# Antibody Fv designs against a bacterial core-binding (CB) domain-containing protein

Target sequence: MESGNATIEPKPQKLLDRVRSAIRLRHYSPRTEEAYVGWIRRFVFFHHKRHPTEMGDAEVRQFLSDLAEKQSVSASTQNQALNALVFLYREVLQLPLGKMEPFVRAKRPKNLPLC

Starting Fv, with the heavy chain (HC) and light chain (LC) each numbered sequentially: VH: EVQLVQSGAEVKKPGASVKVSCKASGYTYTKGFMYWVRQAPGQGLEWIGEISDNFDFENFNEKFKSRATLTVDTSTSTAYLELSSLRSEDTAVYYCARGAPMAYWGQGTLVTVSS VL: DIQMTQSPSSLSASVGDRVTITCKASQNVDRYLAWFQQKPGKAPKGLIYSASTLQSGVPSRFSGSGSGTDFTLTISSLQPEDFATYYCQQDFGSSITFGQGTKVEIK

A model of the two together, with the target as the first chain:
């Protein structure tokens, strides 16, 4: 929406700047912004610095499975990663992920330890 | 088809600076990571640094960090390496490389530093 | 920095021979290891990434194996065009480092 500004064309944004802008437009918290940018960076580095537009459902599934199996993250942590990547593909890249094959889900703790 | 075309050979005196360009030509992406590597005569490969404007990331070999600058001009699909305070031991062929990882390489730019 | 040490530094072999080059990392690099081929006067060419994944267009006689600290490049049946120097490279640590290279000469 333009509110009386000059017709200055915006310069192309870097991918992470586009991600931050999309997050801020939706009024997500700064903590969510930091988390999503972090997950997107980890995803890219996990896949040997491939660009997300060259990746898709299989790569997301591989990354999420690695989080559960090799890094033993909690279910909430894995879901946060999933949400960040779904956001990236749907809201920023407009390349929505399709139906995914099953991936290894992180287990939820059943009995919390003291502390 | 991805091709990287580098600027021509340079002859420099000690203390000078050099700026090597690396232009993606044909149907090529400025996305992802660009790497810079050099090879002194008769020697192996030495990484200088890497940059990705899409991921707001740059990283340098500590040996070059104080003297090297990496930039990308997305409007021209061109990456640049600038190396300052040249010494005779900086004589080498300088390569740019792109892809996951370093799948595509430029033809190399010979930089000769001599008094 | 993570040091990458290749063995042997050079070798001579006949067409049809199986050639094995090893690369040892001073620290764990997981699967973030690549192999490159370089012919005299030419830029390097990517052969393998992620330890064992063949780059597009690379002949199937090339294969890679290993993880962690010990890696191997194998050429199952050496061809005349395989005369080159081969480098391993890690991209796990804070910096990218290459092995010193292995020169393969055809008898």
């Amino acid at each position: 929406m333009e509110s009386g500004n000059a017709t200055i064309e915006p310069k192309p944004q870097k991918l992470l700047d586009r991600v931050r802008s999309a997050i801020r437009l939706r009024h997500y918290s700064p903590r969510t912004e930091e988390a999503y940018v972090g997950w997107i960076r980890r995803f890219v580095f996990f896949h040997h610095k491939r660009h997300p537009t060259e990746m898709g459902d299989a790569e997301v599934r591989q990354f999420l499975s690695d989080l559960a199996e090799k890094q033993s993250v909690s279910a909430s942590t894995q879901n946060q990663a999933l949400n960040a990547l779904v956001f990236l593909y749907r809201e920023v890249l407009q390349l929505p992920l399709g139906k995914m094959e099953p991936f290894v889900r992180a287990k939820r703790p059943k009995n919390l330890p003291l502390c | 088809e991805v091709q990287l075309v580098q600027s021509g050979a340079e002859v420099k005196k000690p203390g000078a600076s050099v700026k090597v360009s690396c232009k993606a030509s044909g149907y090529t992406y400025t996305k992802g990571f660009m790497y810079w590597v050099r090879q002194a005569p008769g020697q192996g490969l030495e990484w200088i640094g890497e940059i990705s404007d899409n991921f707001d990331f740059e990283n340098f070999n500590e040996k070059f960090k104080s003297r090297a600058t990496l930039t990308v001009d997305t409007s021209t699909s061109t990456a640049y390496l600038e190396l300052s305070s040249l010494r005779s031991e900086d004589t080498a062929v300088y390569y740019c490389a792109r892809g996951a990882p370093m799948a595509y390489w430029g033809q190399g730019t010979l930089v000769t530093v001599s008094s | 920095d993570i040091q990458m040490t290749q063995s042997p530094s050079s070798l001579s072999a006949s067409v049809g021979d199986r050639v094995t080059i090893t690369c040892k990392a001073s620290q764990n690099v997981d699967r973030y290891l690549a192999w490159f081929q370089q012919k005299p006067g030419k830029a390097p060419k990517g052969l393998i990434y992620s330890a064992s994944t063949l780059q597009s267009g690379v002949p199937s006689r090339f294969s890679g194996s290993g993880s962690g600290t010990d890696f191997t490049l194998t050429i199952s049946s050496l061809q005349p065009e395989d005369f080159a120097t081969y480098y391993c490279q890690q991209d796990f640590g804070s910096s990218i480092t290459f092995g010193q290279g292995t020169k393969v000469e055809i008898k």

All structures and outcomes described here are model predictions rather than experimental measurements.

## The light-chain loops, CDR-H1 and CDR-H2

The short version for LC serine 94 to glycine: likely better binding than the starting design. This CDR-L3 position makes no steady contact with the target as either residue, so the contacts do not explain the gain. Glycine may let the loop adopt a more comfortable backbone shape, but that is only an inference. This design becomes the baseline, against which the next swaps are judged.

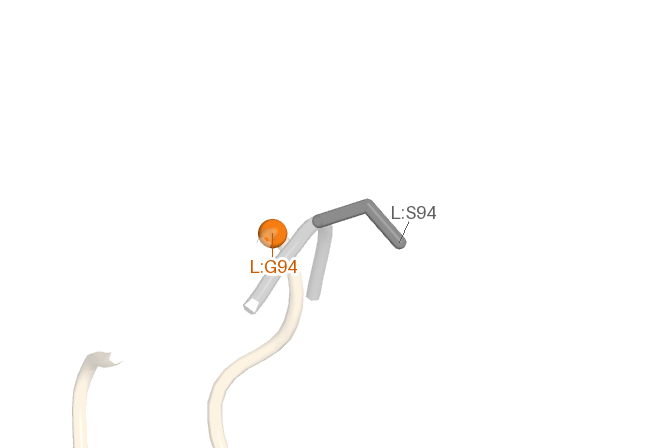
LC serine 94 to glycine, with no target residue near enough to draw; close-ups show the old side chain in gray, the new one in orange and target residues in blue. In every panel, a dashed line is a polar contact in that particular model; some don't hold up in repeat predictions, and the text doesn't count them.

What HC aspartate 56 to serine does to predicted binding, relative to the baseline, is reduce it. In CDR-H2, HC Asp56 forms a salt bridge with target Arg20 while sitting close to the like charge of target Asp17. Serine removes both the attraction and the repulsion, and only grazes target Lys14. It seems to offer too little in exchange for the aspartate, which stays.

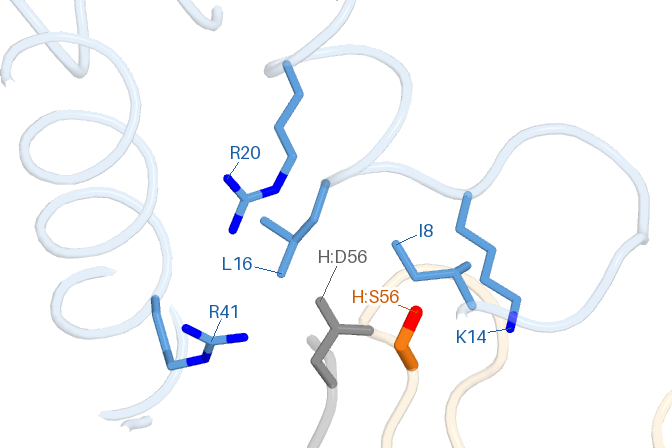
HC aspartate 56 to serine, with target Lys14, Leu16, Arg20 and Arg41.

Predicted binding with HC tyrosine 35 to valine plus LC tyrosine 32 to serine worsens sharply. In the baseline, LC Tyr32 of CDR-L1 hydrogen-bonds to the backbone of target Phe46 and rests against target His48, while HC Tyr35 of CDR-H1 only brushes target Lys49. The variant cannot be placed on the target with confidence, so there are no new contacts to read. Losing the LC ring is a plausible cause, though HC Tyr35 may also support the loops around it. Both tyrosines are kept.

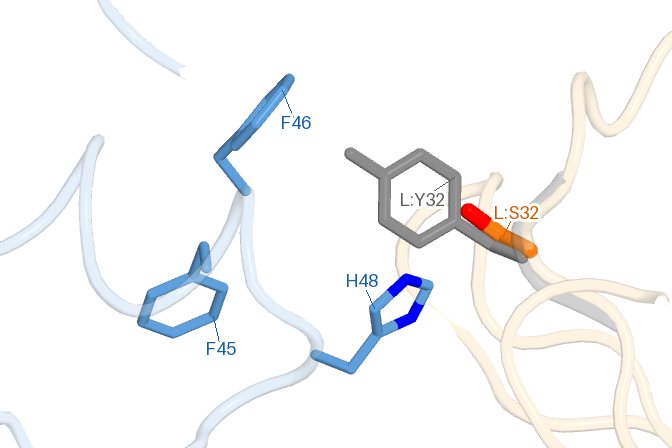
LC tyrosine 32 to serine, with the variant laid onto the baseline pose beside target Phe45, Phe46 and His48.

## CDR-H2 and CDR-H3

For HC asparagine 54 to aspartate together with HC alanine 100 to serine, the short version is likely better binding. HC Asp54 keeps the asparagine's packing on target Leu15 and its hydrogen bonds to the backbone of target Leu15 and Leu16, and it adds a hydrogen bond to target His51. In CDR-H3, HC Ser100 still lies against target Arg50, and its hydroxyl now reaches target Glu54. Nearby, LC Tyr49 gains packing on target Arg50, and LC Ser50 trades packing on target His48 for a backbone hydrogen bond to it.

Both swaps add a polar partner with little change in size, which may be why the pair helps, but neither can be credited alone. Both enter the baseline.

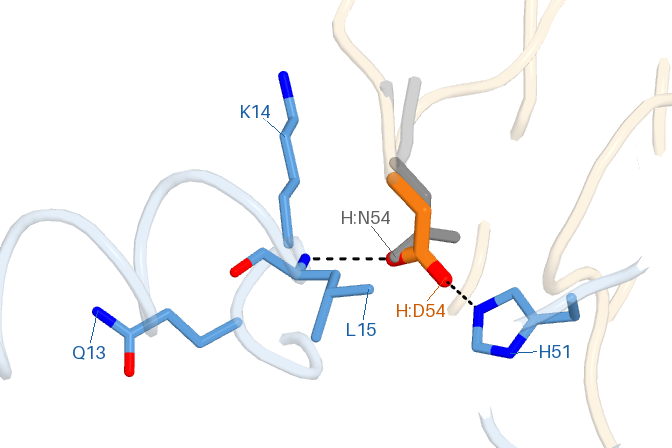
HC asparagine 54 to aspartate, with target Gln13, Lys14, Leu15 and His51.

The effect of HC aspartate 53 to proline plus HC phenylalanine 57 to tyrosine is to improve predicted binding. HC Pro53 packs against target Lys14 as the aspartate does, and HC Tyr57 preserves the aromatic contact with target Phe45. The one addition lies elsewhere, as HC Phe33 now also reaches target Val44. Proline may steady CDR-H2 in a useful shape, although the contacts say little about the cause or about which swap matters. The pair is carried into the baseline.

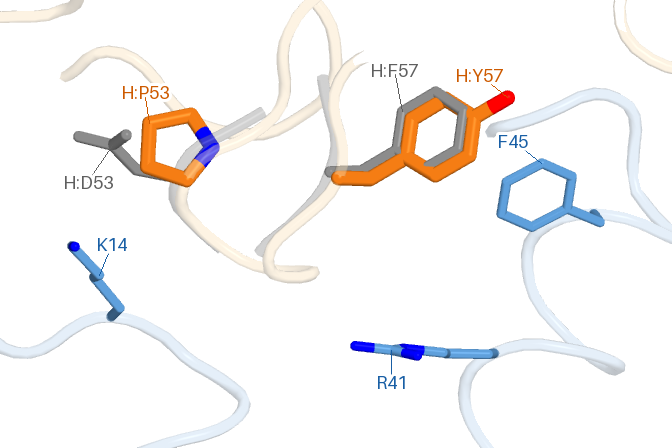
HC phenylalanine 57 to tyrosine and HC aspartate 53 to proline, with target Lys14, Arg41 and Phe45.

Binding with HC serine 100 to valine and LC arginine 31 to asparagine is predicted to hold. Valine stays against target Arg50 but has no hydroxyl for target Glu54. In CDR-L1, LC Arg31 packs on target Phe46 and hydrogen-bonds to its backbone, whereas the shorter asparagine just grazes target His48. HC Pro101 and LC Tyr49 also lose their packing on target His48, and HC Phe33 leaves target Val44. That so much can go without a clear cost suggests these contacts are secondary. The baseline is unchanged.

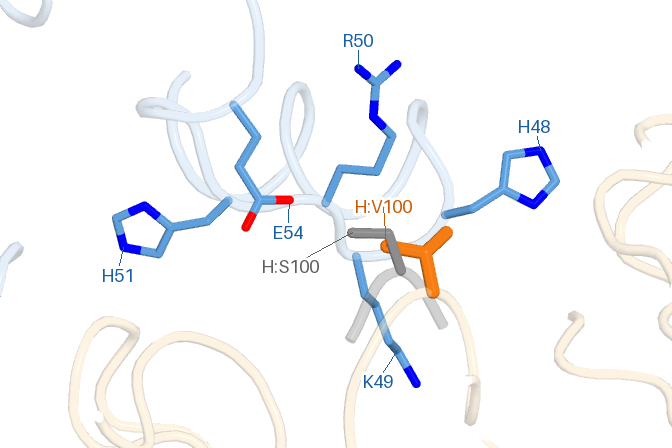
HC serine 100 to valine, with target His48, Lys49, Arg50, His51 and Glu54.

## The rim of the site

In short, HC lysine 31 to glutamine likely makes no change to binding. The CDR-H1 lysine lies against target His51, while glutamine instead hydrogen-bonds to the backbone of target Pro12. One modest contact appears to substitute for another, and the baseline keeps its lysine.

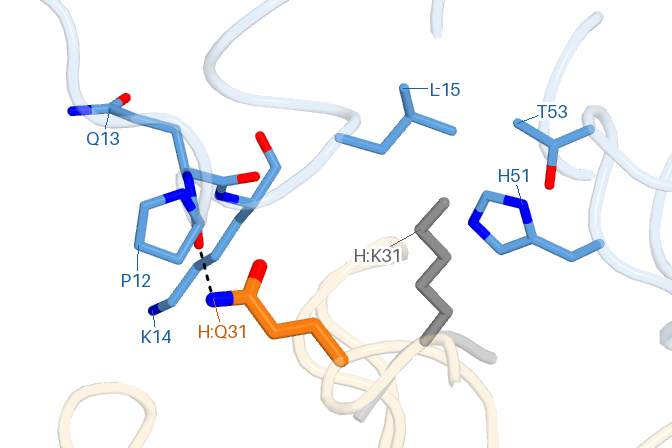
HC lysine 31 to glutamine, with target Pro12, Lys14 and His51 among the nearby residues.

Relative to the baseline, HC aspartate 56 to isoleucine reduces predicted binding. In this baseline the aspartate shows no steady salt bridge, only its closeness to target Asp17, so removing the charge might look helpful. Yet isoleucine merely skims target Lys14, Asp17 and Arg41, and HC Phe33 loses its packing on target Val44. Like serine, it gives up the aspartate without making a firm contact of its own. The aspartate may suit the basic residues nearby or the loop's shape, but the contacts do not settle this. The swap is dropped.

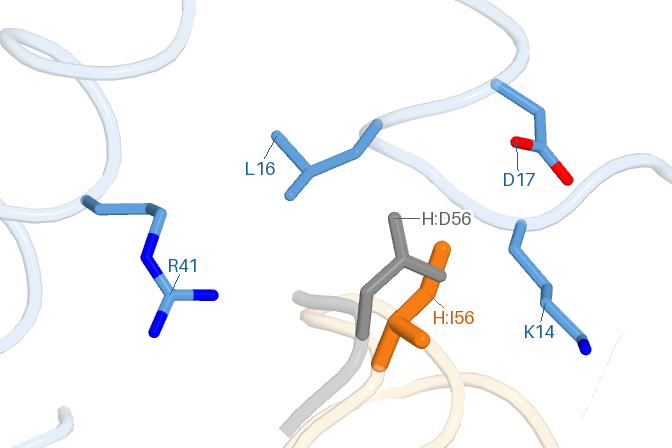
HC aspartate 56 to isoleucine, with target Lys14, Leu16, Asp17 and Arg41.

With HC proline 101 to serine and LC arginine 31 to asparagine, modelled binding holds. The CDR-H3 proline packs on target His48, which serine hardly reaches. LC Asn31 gives up the arginine's hold on target Phe46 and hydrogen-bonds to target His48. HC Ser100 shifts its hydrogen bond from target Glu54 to the backbone of target His48, and LC Tyr49 loses its packing on target His48 and Arg50. New polar contacts may offset the lost packing. Neither swap is adopted.

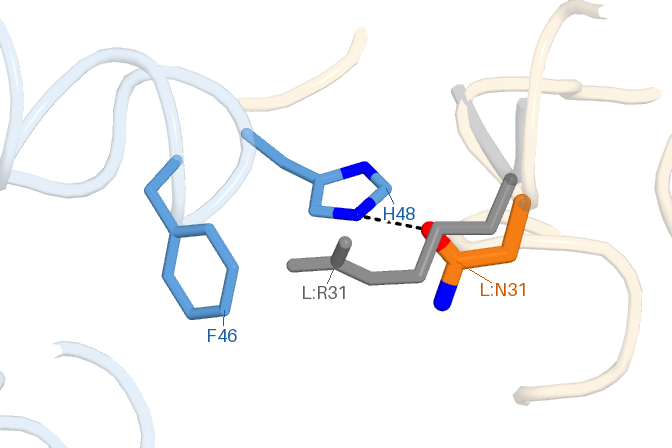
LC arginine 31 to asparagine, with target Phe46 and His48.

The short version for HC lysine 31 to glutamine combined with HC proline 101 to serine: likely no change in binding. Packing on target His51 and His48, respectively, fades to a light touch. HC Tyr35 gains packing on target Lys49, and LC Ser50 trades its backbone hydrogen bond to target His48 for packing. The HC Ser100 bond to target Glu54 and the LC Tyr49 contact with target Arg50 both go. The glutamine's bond to target Pro12 does not recur, which suggests it is a loose one. The baseline stands.

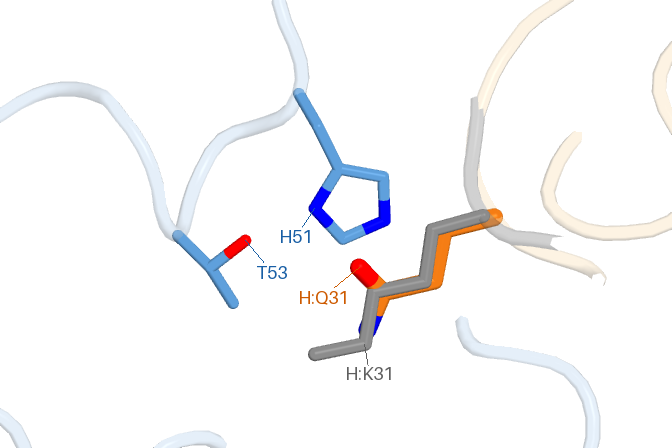
HC lysine 31 to glutamine, with target His51 and Thr53.

## The hydrophobic patch and target Lys49

What HC phenylalanine 55 to tryptophan plus HC tyrosine 57 to lysine does to predicted binding is essentially nothing, although the pose shifts. HC Phe55 sits among target Leu15, Val44, His51 and Pro52, with a backbone hydrogen bond to target Arg41. The larger tryptophan packs on target Leu15, Leu16, Ile40, Arg41 and Val44 and makes backbone hydrogen bonds with both leucines. HC Lys57 has no steady contact in place of the tyrosine's packing on target Phe45.

In the shifted pose, HC Asp54 gains a salt bridge with target Arg18, and backbone hydrogen bonds link HC Ser52 to target Lys14 and HC Asp54 to target His51. HC Phe33 leaves target Val44 and Phe45, and HC Pro53 leaves target Lys14. Gains and losses seem to cancel, and the baseline is retained.

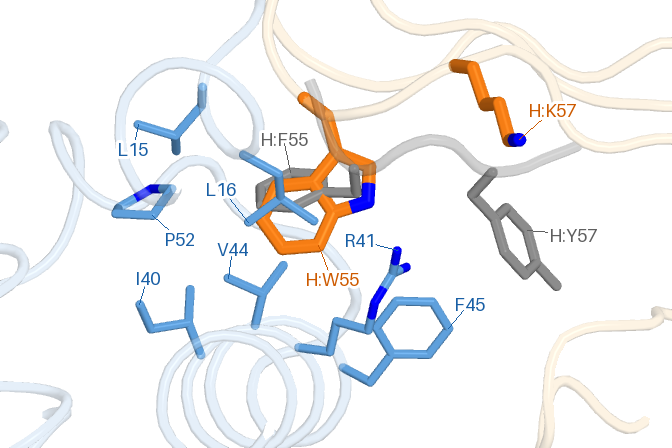
HC phenylalanine 55 to tryptophan and HC tyrosine 57 to lysine, with target Leu15, Leu16, Ile40, Arg41, Val44, Phe45 and Pro52.

Expected binding with HC aspartate 54 to serine and HC phenylalanine 55 to tyrosine worsens greatly, and no reliable pose emerges. In the baseline these neighbors grip the target's Leu15–Leu16 backbone, His51 and the hydrophobic patch around Val44. Serine may be too short to stand in for the aspartate, and tyrosine may push a hydroxyl into a mostly nonpolar space. Either or both could be responsible, and both are discarded.

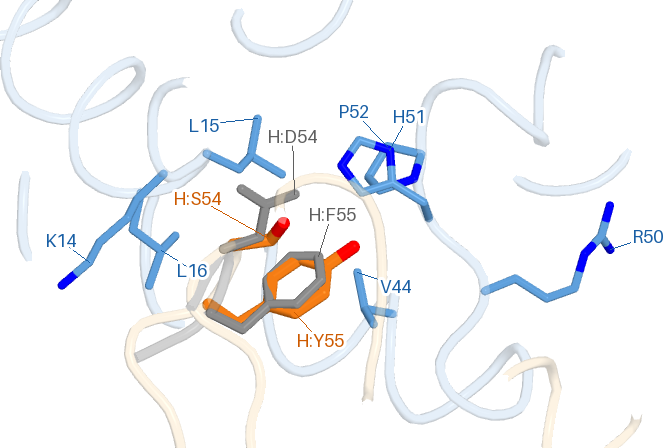
HC phenylalanine 55 to tyrosine and HC aspartate 54 to serine, with target Leu15, Leu16, Val44, His51 and Pro52 among the residues drawn.

For HC tyrosine 35 to arginine with HC glutamate 50 to alanine, the short version is likely much worse binding. Alanine removes the glutamate's salt bridge with target Lys49, and arginine puts a positive charge beside that lysine, where the tyrosine makes only light contact. LC Asp91 also loses its packing on target Lys49, and HC Lys31 ends up near the like charge of target Arg18. Together the swaps probably turn an acidic site for the lysine into a repulsive one, though their shares cannot be separated. The baseline stays as it is.

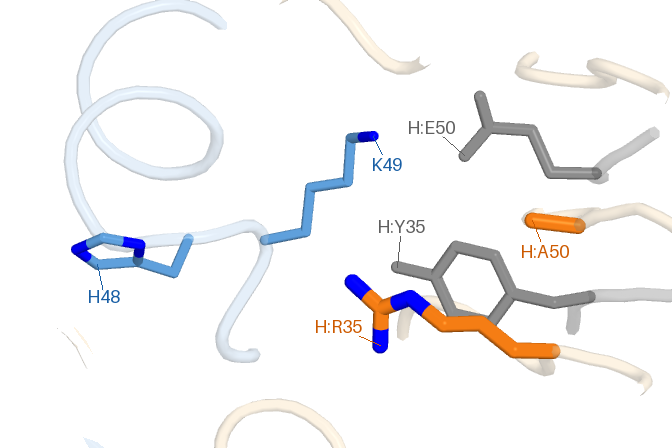
HC tyrosine 35 to arginine and HC glutamate 50 to alanine, with target His48 and Lys49.

## Around target Asp17 and His48

HC aspartate 56 to tryptophan plus LC serine 50 to glutamine does essentially nothing to predicted binding. Tryptophan removes the like-charge pairing, spreads over target Leu16, Asp17, Arg20 and Val37, and hydrogen-bonds to target Asp17 and, through its backbone, to target Arg41. In CDR-L2, LC Gln50 keeps the serine's backbone hydrogen bond to target His48 but not its side-chain one. It adds packing on target His47 and His48 and a hydrogen bond to the backbone of target Phe46.

Unlike serine or isoleucine, tryptophan may make enough contact to pay for the lost aspartate, although the LC swap clouds that reading. The richer interface brings no predicted gain, and neither swap is kept.

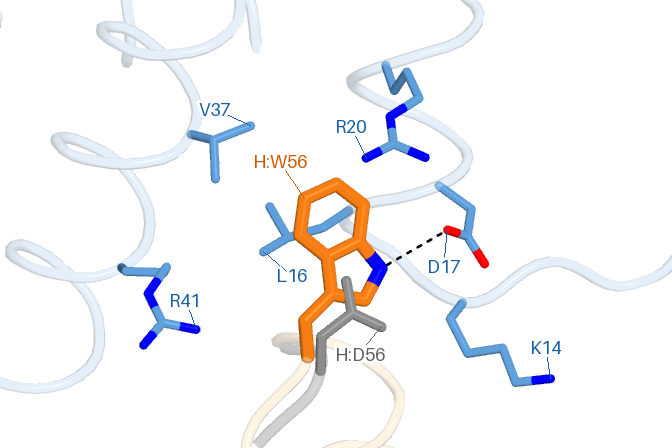
HC aspartate 56 to tryptophan, with target Leu16, Asp17, Arg20, Val37 and Arg41 among the residues drawn.

Binding with HC proline 101 to serine alone is predicted to hold. Serine again makes only glancing contact with target His48, and LC Ser50 exchanges its backbone hydrogen bond to that residue for packing. HC Phe33 loses target Val44, and HC Ser100 loses its bond to target Glu54. In line with the paired designs, the proline appears dispensable, but replacing it offers nothing and the baseline keeps it.

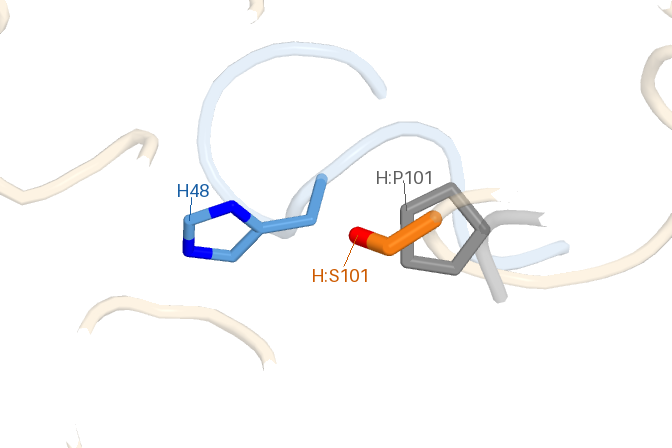
HC proline 101 to serine, with target His48.

## The resulting complex

The best design overall carries LC serine 94 to glycine and, in the HC, aspartate 53 to proline, asparagine 54 to aspartate, phenylalanine 57 to tyrosine and alanine 100 to serine. It is predicted to bind far better than the starting Fv, and its interface is modelled with confidence.

Its sequences: VH: EVQLVQSGAEVKKPGASVKVSCKASGYTYTKGFMYWVRQAPGQGLEWIGEISPDFDYENFNEKFKSRATLTVDTSTSTAYLELSSLRSEDTAVYYCARGSPMAYWGQGTLVTVSS VL: DIQMTQSPSSLSASVGDRVTITCKASQNVDRYLAWFQQKPGKAPKGLIYSASTLQSGVPSRFSGSGSGTDFTLTISSLQPEDFATYYCQQDFGGSITFGQGTKVEIK

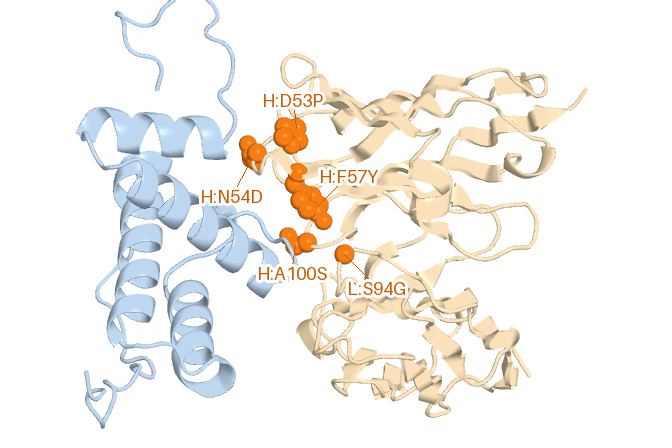
The whole final complex, with the target in pale blue, the binder in pale orange and side chains that differ from the start as orange spheres.

## What the target wants from a binder

The predictions favor a CDR-H2 that pairs hydrogen bonding with aromatic packing. HC Asp54 engages target Leu15, Leu16 and His51, HC Phe55 fills the patch around target Leu15, Val44 and Pro52, and HC Phe33 and Tyr57 cover target Phe45. Proline suits HC 53, at least alongside HC Tyr57. They also favor acidic partners for target Lys49, supplied by HC Glu50 and LC Asp91, and keeping both HC Tyr35 and LC Tyr32, the latter against target Phe46 and His48.

Glycine is preferred at LC 94 despite making no steady contact. HC 31, 100 and 101 and LC 31 tolerate the alternatives tried, and the hydrogen bond to target Glu54 appears optional.

The predictions argue against trading acid for base beside target Lys49, shrinking HC Tyr35 and LC Tyr32 together, combining serine at HC 54 with tyrosine at HC 55, and replacing HC Asp56 with serine or isoleucine. Extra contacts from a larger side chain do not in themselves mean better predicted binding.